The starting design is a nanobody (VHH) modelled against dephospho-CoA kinase, the enzyme that completes coenzyme A synthesis. All structures and binding outcomes here are computed, not measured.

Target: MIIIGITGTLGAGKGTIVNLLKEKGFLHYSARDFIVETIEKEGLEVNRDSMTLIGNRLREEHSPSYIIESLYHRAKESGKNSIIESVRNPKEVEFLRQKEDFLLIAVDADIKIRYQRILQRKSSTDNVSFETFKQNEEREMQSNDVNAQNLKACIEKADIVVDNSGTIEDLKQKIEEIWKIIIKK

Starting nanobody: QVQLQESGGGLVQAGGSLRLSCAASERTSKFSLMGWFRQGPGKEREFAAAIARRGGRTYYADSVKGRFTISRDNDKNTVYLQMNSLKPDDTAVYYCAASLVAYVRRNYRDLPMSYWGQGTQVTVSS

Predicted starting complex, target first:
């Protein structure tokens, strides 16, 4: 049994990798779904405000890694290969690295490719130009933004880095390599 | 259909130098990690050097540190191994190898590689 954490840059295609691993029989445990469960148990409506409120409360009342710890324990109890998505905080990595059965995969892609993928999601009400997207990301990398620094630190701790700048077939080959060499043994 | 082709092997006197080349049939930017392994007479294949695509970080076996330098030319789809101060113990078949993903926290002895060249013989005489 192996538990895979997924992290990576915005627009890199983490969801596609999750889907490919699910085709290999992996169970999927998401931080978003965990927060949604808590919101619904409390009889609240699921929206941006309740996601933020409940997510923050869970972390404040327990620990910065509480949600990820809870997902790990569910995955461990299942006894099946599992995905924890998304790992975003070095404290979450510190917890998970104590486990013999954990592997962290970071997903990345060329910035221009990531920009095009973000535009194609059609959920945005305002489109951002490529130059603005690039400047915003560069500014975040130079800033003391805690969330950007936490994600960067998390990515730097990865065991495997997957570049998803190519086609879906390229990505499938990369996942097959990981499967055959690391997981299937 | 990835193919890796080594060249530059041969016979050299101890203390001499050789430069190995590995030409890839596909763009080297497709491979997150490329490197060199070697197999001496009667020995198991062992890691020598590797270079990562992202950041250009290099890795060396202790037995070759300071004498071997790995480099990469993406425009030529080629990886090089510059071998200086050669010793008879460096006599081996040298294999070029590559992987599609970067295995960044693995022991270099256990670096998994999916693509291998046919090898080129290096013989270092006394």

Numbering is sequential along each chain, not an antibody scheme. Edited residues are always the nanobody's, and their contact partners the target's.

The nanobody's CDR3 loop lies between a target strand and helix. Its Ala102 and Val104 pair backbone to backbone with the target's Val161 and Asp159, while its Leu100, Val101 and Tyr103 pack against the helix, each hydrogen-bonding to Glu177. In CDR2, Arg53 and Arg54 form salt bridges with the target's Asp163, and Arg54 also reaches Asp108. This design begins as the running best.

Problem 1. Say whether Leu100 to Glu with Ala102 to Tyr is predicted to hurt or help binding.

Solution. It hurts greatly. The candidate finds no reliable pose. Glutamate may be repelled by the target's Glu177, where leucine packed, and tyrosine may crowd the strand pairing.

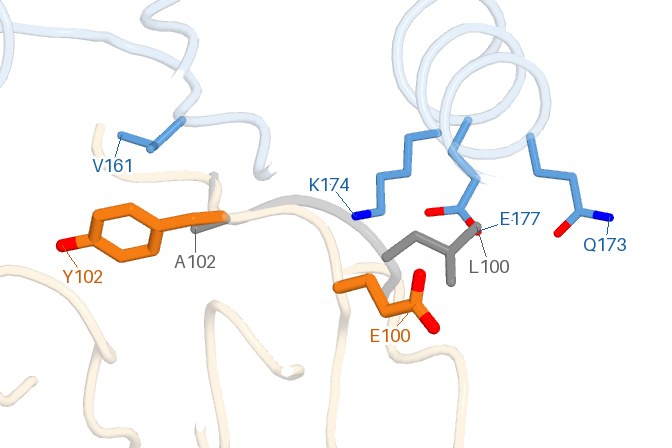
Leu100 to Glu and Ala102 to Tyr near Val161 and Glu177, with old side chains gray, new ones orange and target residues blue. In every panel, a dashed line is a polar contact in that particular model; the text counts only contacts that most of the models share.

Problem 2. Do Leu100 to Lys and Val101 to Leu sacrifice predicted binding strength?

Solution. Yes, a great deal. No dependable pose emerges. Lysine brings like charge toward the target's Lys174, and leucine may fit poorly where valine nestled among Ile160, Lys174 and Ile178.

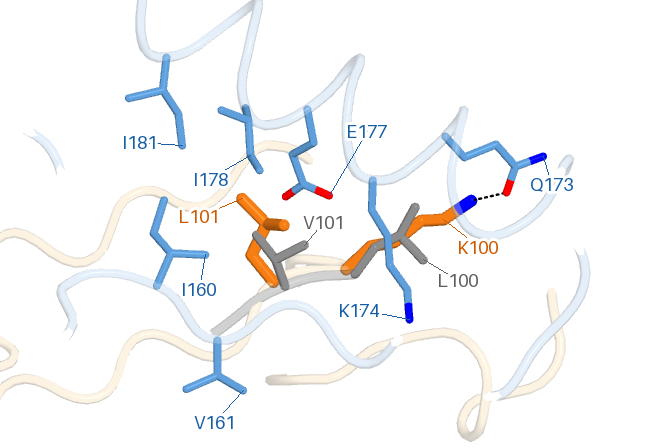
Leu100 to Lys and Val101 to Leu near target Ile160, Lys174 and Ile178.

Problem 3. Would Leu100 to Ala with Tyr103 to Asp be a predicted gain or loss?

Solution. A large loss. The placement becomes uncertain. Both edits remove nonpolar surface, and aspartate offers an acid where tyrosine touched Ile160, Ile182 and the acidic Glu177.

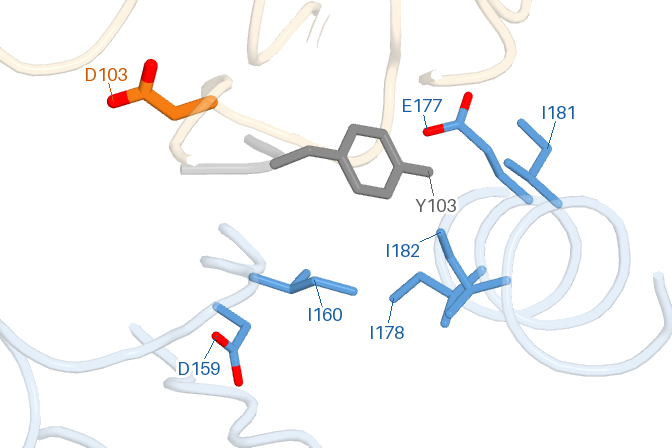
Tyr103 to Asp, laid onto the earlier pose, near target Ile160, Glu177 and Ile182.

Problem 4. Identify the predicted impact of Arg54 to Lys and Val101 to Thr on binding strength.

Solution. It decreases sharply. No convincing pose remains. Lysine keeps the charge but may bridge two aspartates less well, while threonine brings a hydroxyl to a largely nonpolar spot.

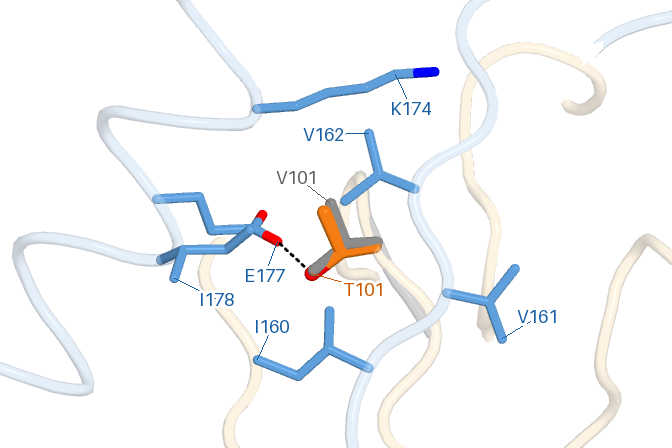
Val101 to Thr near target Ile160, Lys174 and Ile178.

Problem 5. Say whether Val101 to Ile, Tyr103 to Trp and Arg106 to Leu together hurt or help predicted binding.

Solution. They hurt. Isoleucine still packs, and leucine removes a positive charge near the target's Lys185. However, CDR3 positions 101 and 103 both lose their hydrogen bonds to Glu177, which a new one from the nanobody's Ser99 apparently cannot replace.

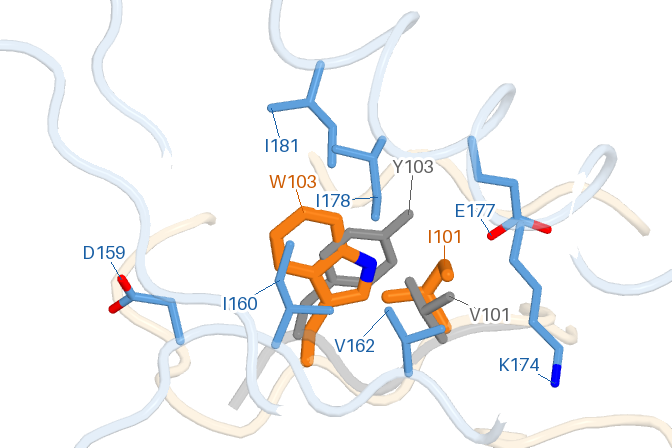
Val101 to Ile and Tyr103 to Trp near target Ile160, Glu177 and Ile181.

Problem 6. Do Ser99 to Phe, Tyr103 to Gly and Arg105 to Lys sacrifice predicted strength?

Solution. Yes, severely. The candidate has no trustworthy pose. Glycine deletes the ring that met Ile160, Glu177 and Ile182, a plausible cause, though the other CDR3 edits may contribute.

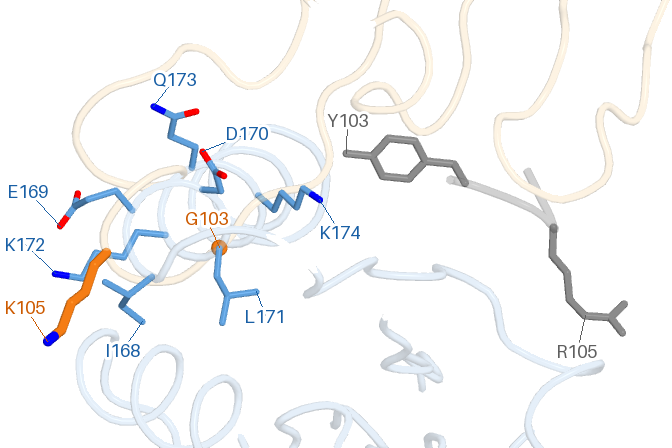
Tyr103 to Gly and Arg105 to Lys, laid onto the earlier pose, with target Ile168 through Lys174.

Problem 7. Would Ser32 to Gly with Gly55 to Asp be a gain or a loss for predicted binding?

Solution. A large gain. Neither position, in CDR1 and CDR2 respectively, steadily touches the target before or after. The nanobody's Arg54 adds packing against Asp108, but contacts hardly explain so much; loop shape may matter. This candidate becomes the running best.

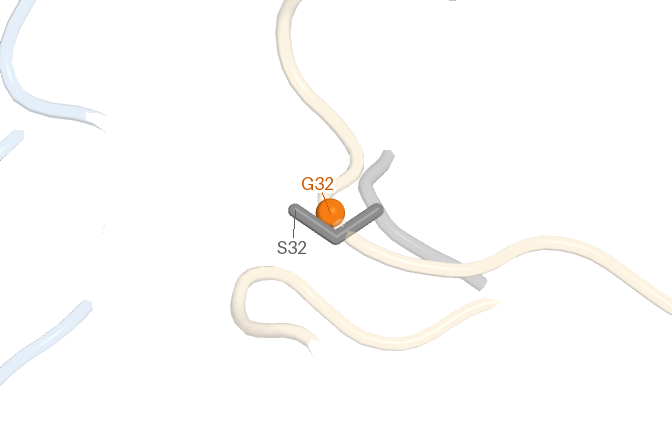
Ser32 to Gly, with no target residue close enough to draw.

Problem 8. Identify the predicted impact of Leu100 to Ile and Tyr103 to Asn.

Solution. Binding strength falls steeply. The pose is unreliable. Isoleucine branches closer to the backbone than the leucine that lay against Gln173, Lys174 and Glu177, and asparagine probably cannot cover tyrosine's nonpolar patch.

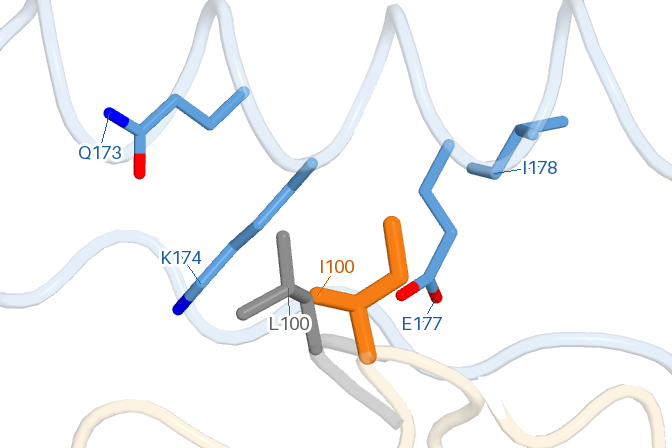
Leu100 to Ile, laid onto the earlier pose, near target Gln173, Lys174 and Glu177.

Problem 9. Say whether Ser99 to Gly with Ser114 to Asn hurts or helps predicted binding.

Solution. Neither. Ser99 only grazed Glu177, and asparagine preserves Ser114's hydrogen bond to it. The nanobody's Leu100 loses its hold on Glu177, perhaps offset by its Arg27 bridging to Asp170. The running best stands.

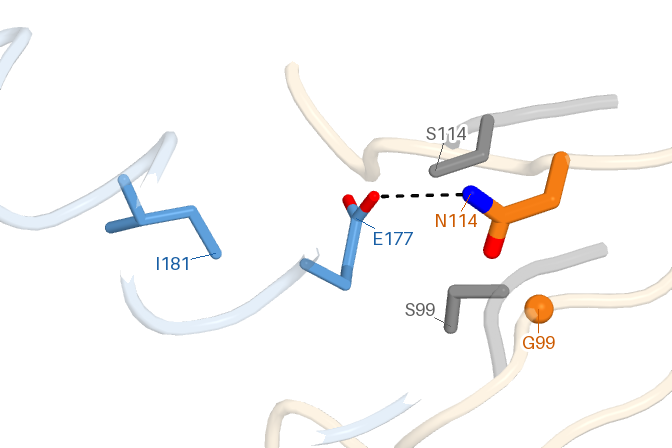
Ser99 to Gly and Ser114 to Asn near target Glu177 and Ile181.

Problem 10. Do Ala102 to Val, Val104 to Ile and Arg105 to Ser sacrifice predicted strength?

Solution. Yes. Backbone pairing with the strand survives, but isoleucine loses valine's packing on Val161, and serine gives up the salt bridge Arg105 makes with Asp159 in the running best. Either loss could matter.

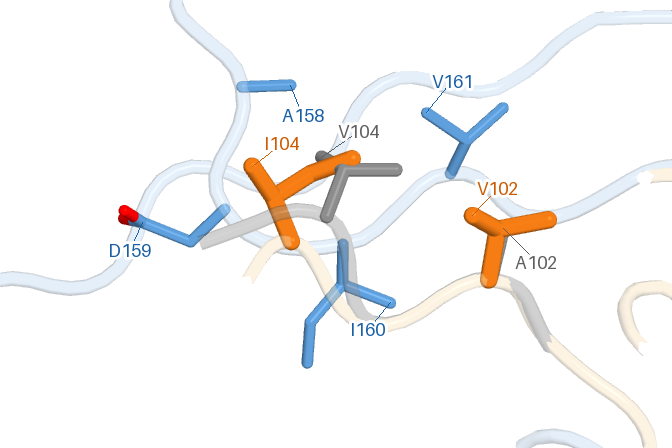
Ala102 to Val and Val104 to Ile along target Ala158 through Val161.

Problem 11. Would Arg54 to Met with Val101 to Leu be a predicted gain or loss?

Solution. A loss. Methionine packs broadly but cannot keep the salt bridge to the target's Asp108. Leucine no longer touches Val162, and the hydrogen bonds from nanobody positions 100, 101 and 103 to Glu177 vanish, suggesting that extra bulk unseats the loop.

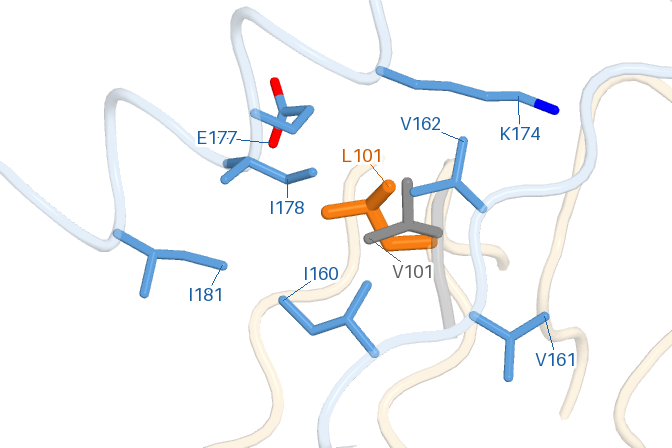
Val101 to Leu near target Ile160, Val162, Glu177 and Ile178.

Problem 12. Identify the predicted impact of Ser99 to Gly and Val104 to Arg.

Solution. Binding strength increases. Arginine keeps valine's strand pairing and packing and adds hydrogen bonds to the backbone of Ile155 and Glu156. These lie at a helix end, where exposed carbonyls generally welcome positive charge. The nanobody's Arg54 also gains bridges to Asp110 and Asp163, while its Arg53 loses one. Glycine barely meets the target, so arginine is the likelier contributor. Both edits enter the running best.

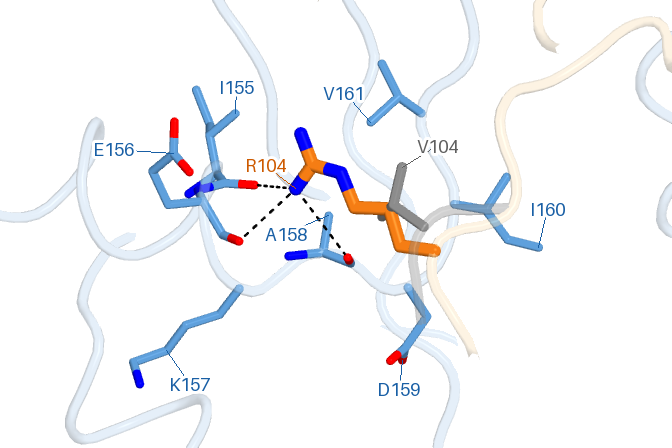
Val104 to Arg near target Ile155, Glu156, Asp159 and Val161.

Problem 13. Say whether Gly99 to Ser with Pro112 to Leu hurts or helps predicted binding.

Solution. Neither. Serine just brushes Glu177, as glycine did. Leucine keeps proline's contact with Ile181 but loses Glu177 and Lys180, and new CDR2 contacts may compensate. Neither edit is kept.

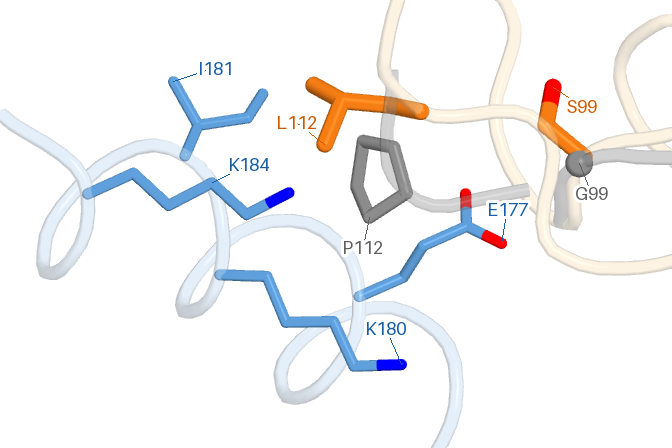
Gly99 to Ser and Pro112 to Leu near target Glu177, Lys180 and Ile181.

Problem 14. Do Leu100 to Met and Tyr115 to His sacrifice predicted strength?

Solution. Yes, heavily. The pose shifts, neither new residue holds a contact, and the nanobody's Tyr103 leaves Glu177. Since Tyr115 scarcely touched Gln173, losing leucine's fit against the helix seems the likelier cause.

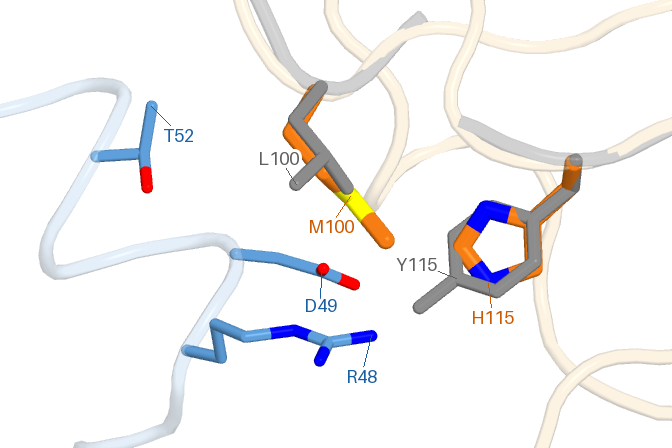
Leu100 to Met and Tyr115 to His, with the old binder laid onto the new pose, near target Arg48, Asp49 and Thr52.

Problem 15. Would Gly99 to Ser, Tyr108 to Ile and Arg109 to Gly be a predicted gain or loss?

Solution. A gain. Nanobody positions 108 and 109 make no lasting contact before or after, so any effect is probably indirect, through CDR3's shape. The nanobody's Arg57 gains a hydrogen bond to Glu156's backbone, its Tyr103 moves from Ile181 to Ile182, and its Arg105 no longer sits near the target's like-charged Arg97. All three edits enter the running best.

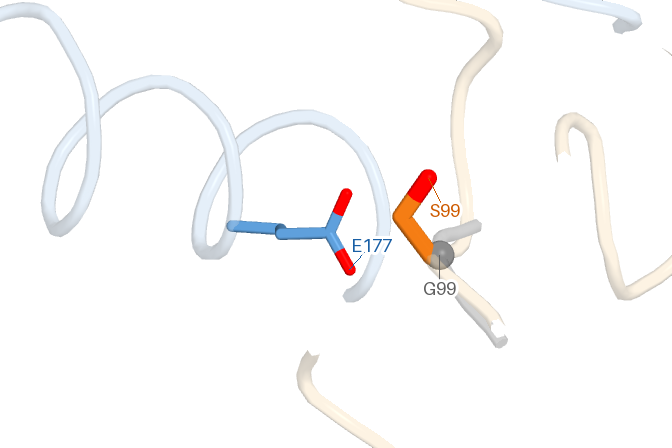
Gly99 to Ser near target Glu177.

Problem 16. Identify the predicted impact of Ser99 to Asp and Ala102 to Leu.

Solution. Binding strength decreases. Leucine keeps the backbone bond to Val161 and adds packing, but aspartate places negative charge beside Glu177. Repulsion may explain why the nanobody's Leu100 loses its bond there, and new contacts from its Lys30 fail to compensate.

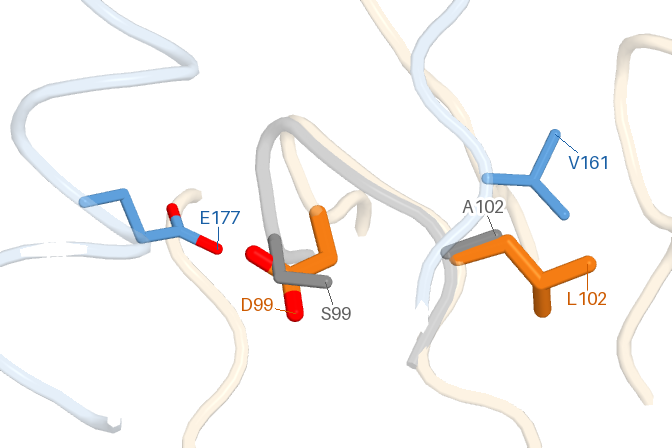
Ser99 to Asp and Ala102 to Leu near target Glu177 and Val161.

Problem 17. Say whether Arg54 to Asn, Tyr103 to Phe and Leu111 to Ile together hurt or help predicted binding.

Solution. They hurt. Asparagine only packs on Val161, surrendering salt bridges to the target's Asp108, Asp110 and Asp163. Phenylalanine still packs but lacks the hydroxyl to bond with Glu177. Both losses probably outweigh the change at Leu111, whose contact was marginal.

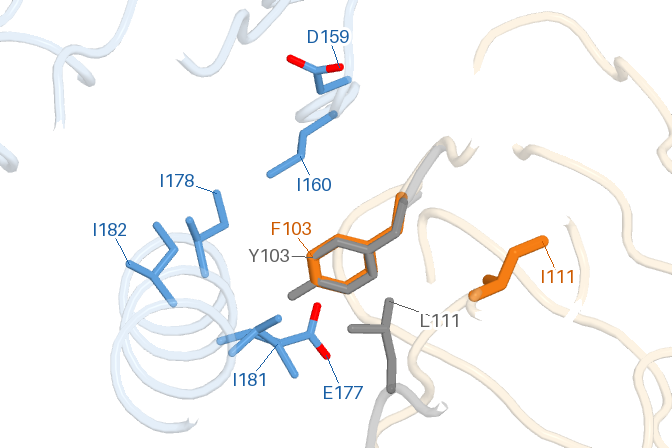
Tyr103 to Phe and Leu111 to Ile near target Ile160, Glu177 and Ile181.

Problem 18. Do Tyr103 to Arg and Pro112 to Phe sacrifice predicted strength?

Solution. Yes. Although arginine could in principle pair with Glu177, it touches only Ile181, abandoning tyrosine's packing and hydrogen bond. Phenylalanine adds contact with Glu177, apparently too little to compensate.

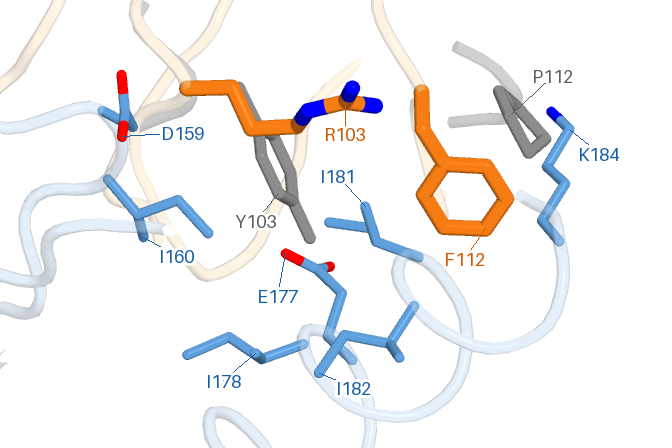
Tyr103 to Arg and Pro112 to Phe near target Ile160, Glu177 and Ile181.

The best design overall is candidate 15, with a confidently modelled interface and far better predicted binding than the start. It carries Ser32 to Gly, Gly55 to Asp, Val104 to Arg, Tyr108 to Ile and Arg109 to Gly.

Final nanobody: QVQLQESGGGLVQAGGSLRLSCAASERTSKFGLMGWFRQGPGKEREFAAAIARRDGRTYYADSVKGRFTISRDNDKNTVYLQMNSLKPDDTAVYYCAASLVAYRRRNIGDLPMSYWGQGTQVTVSS

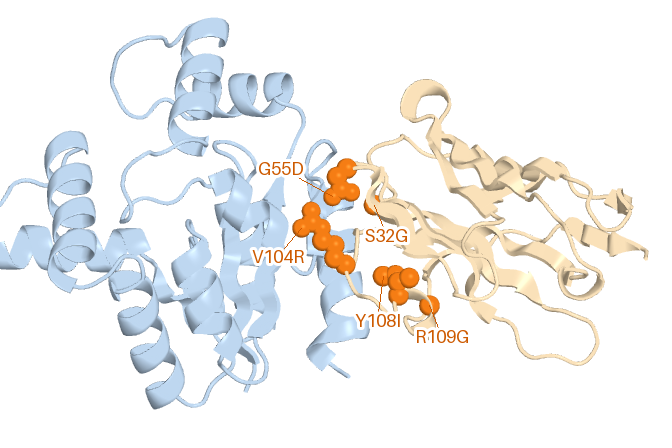
The final complex, with the target pale blue, the nanobody pale orange and side chains differing from the start as orange spheres.

The predictions favor a CDR3 that pairs with the target's strand and fits closely against the helix around Glu177. On the nanobody, that means leucine at 100, compact valine at 101, small alanine at 102, and tyrosine at 103 for both its ring and its hydroxyl. They also favor arginine at 54 for the target's aspartate cluster and at 104 for the helix-end carbonyls. Positions 99, 112 and 114 tolerate some change, and loop residues outside the interface are worth varying.

Because edits came in groups, individual roles remain inferences. Still, the predictions argue against placing acids beside Glu177, removing Arg54, or replacing nanobody residues 100 to 103, even with close chemical relatives.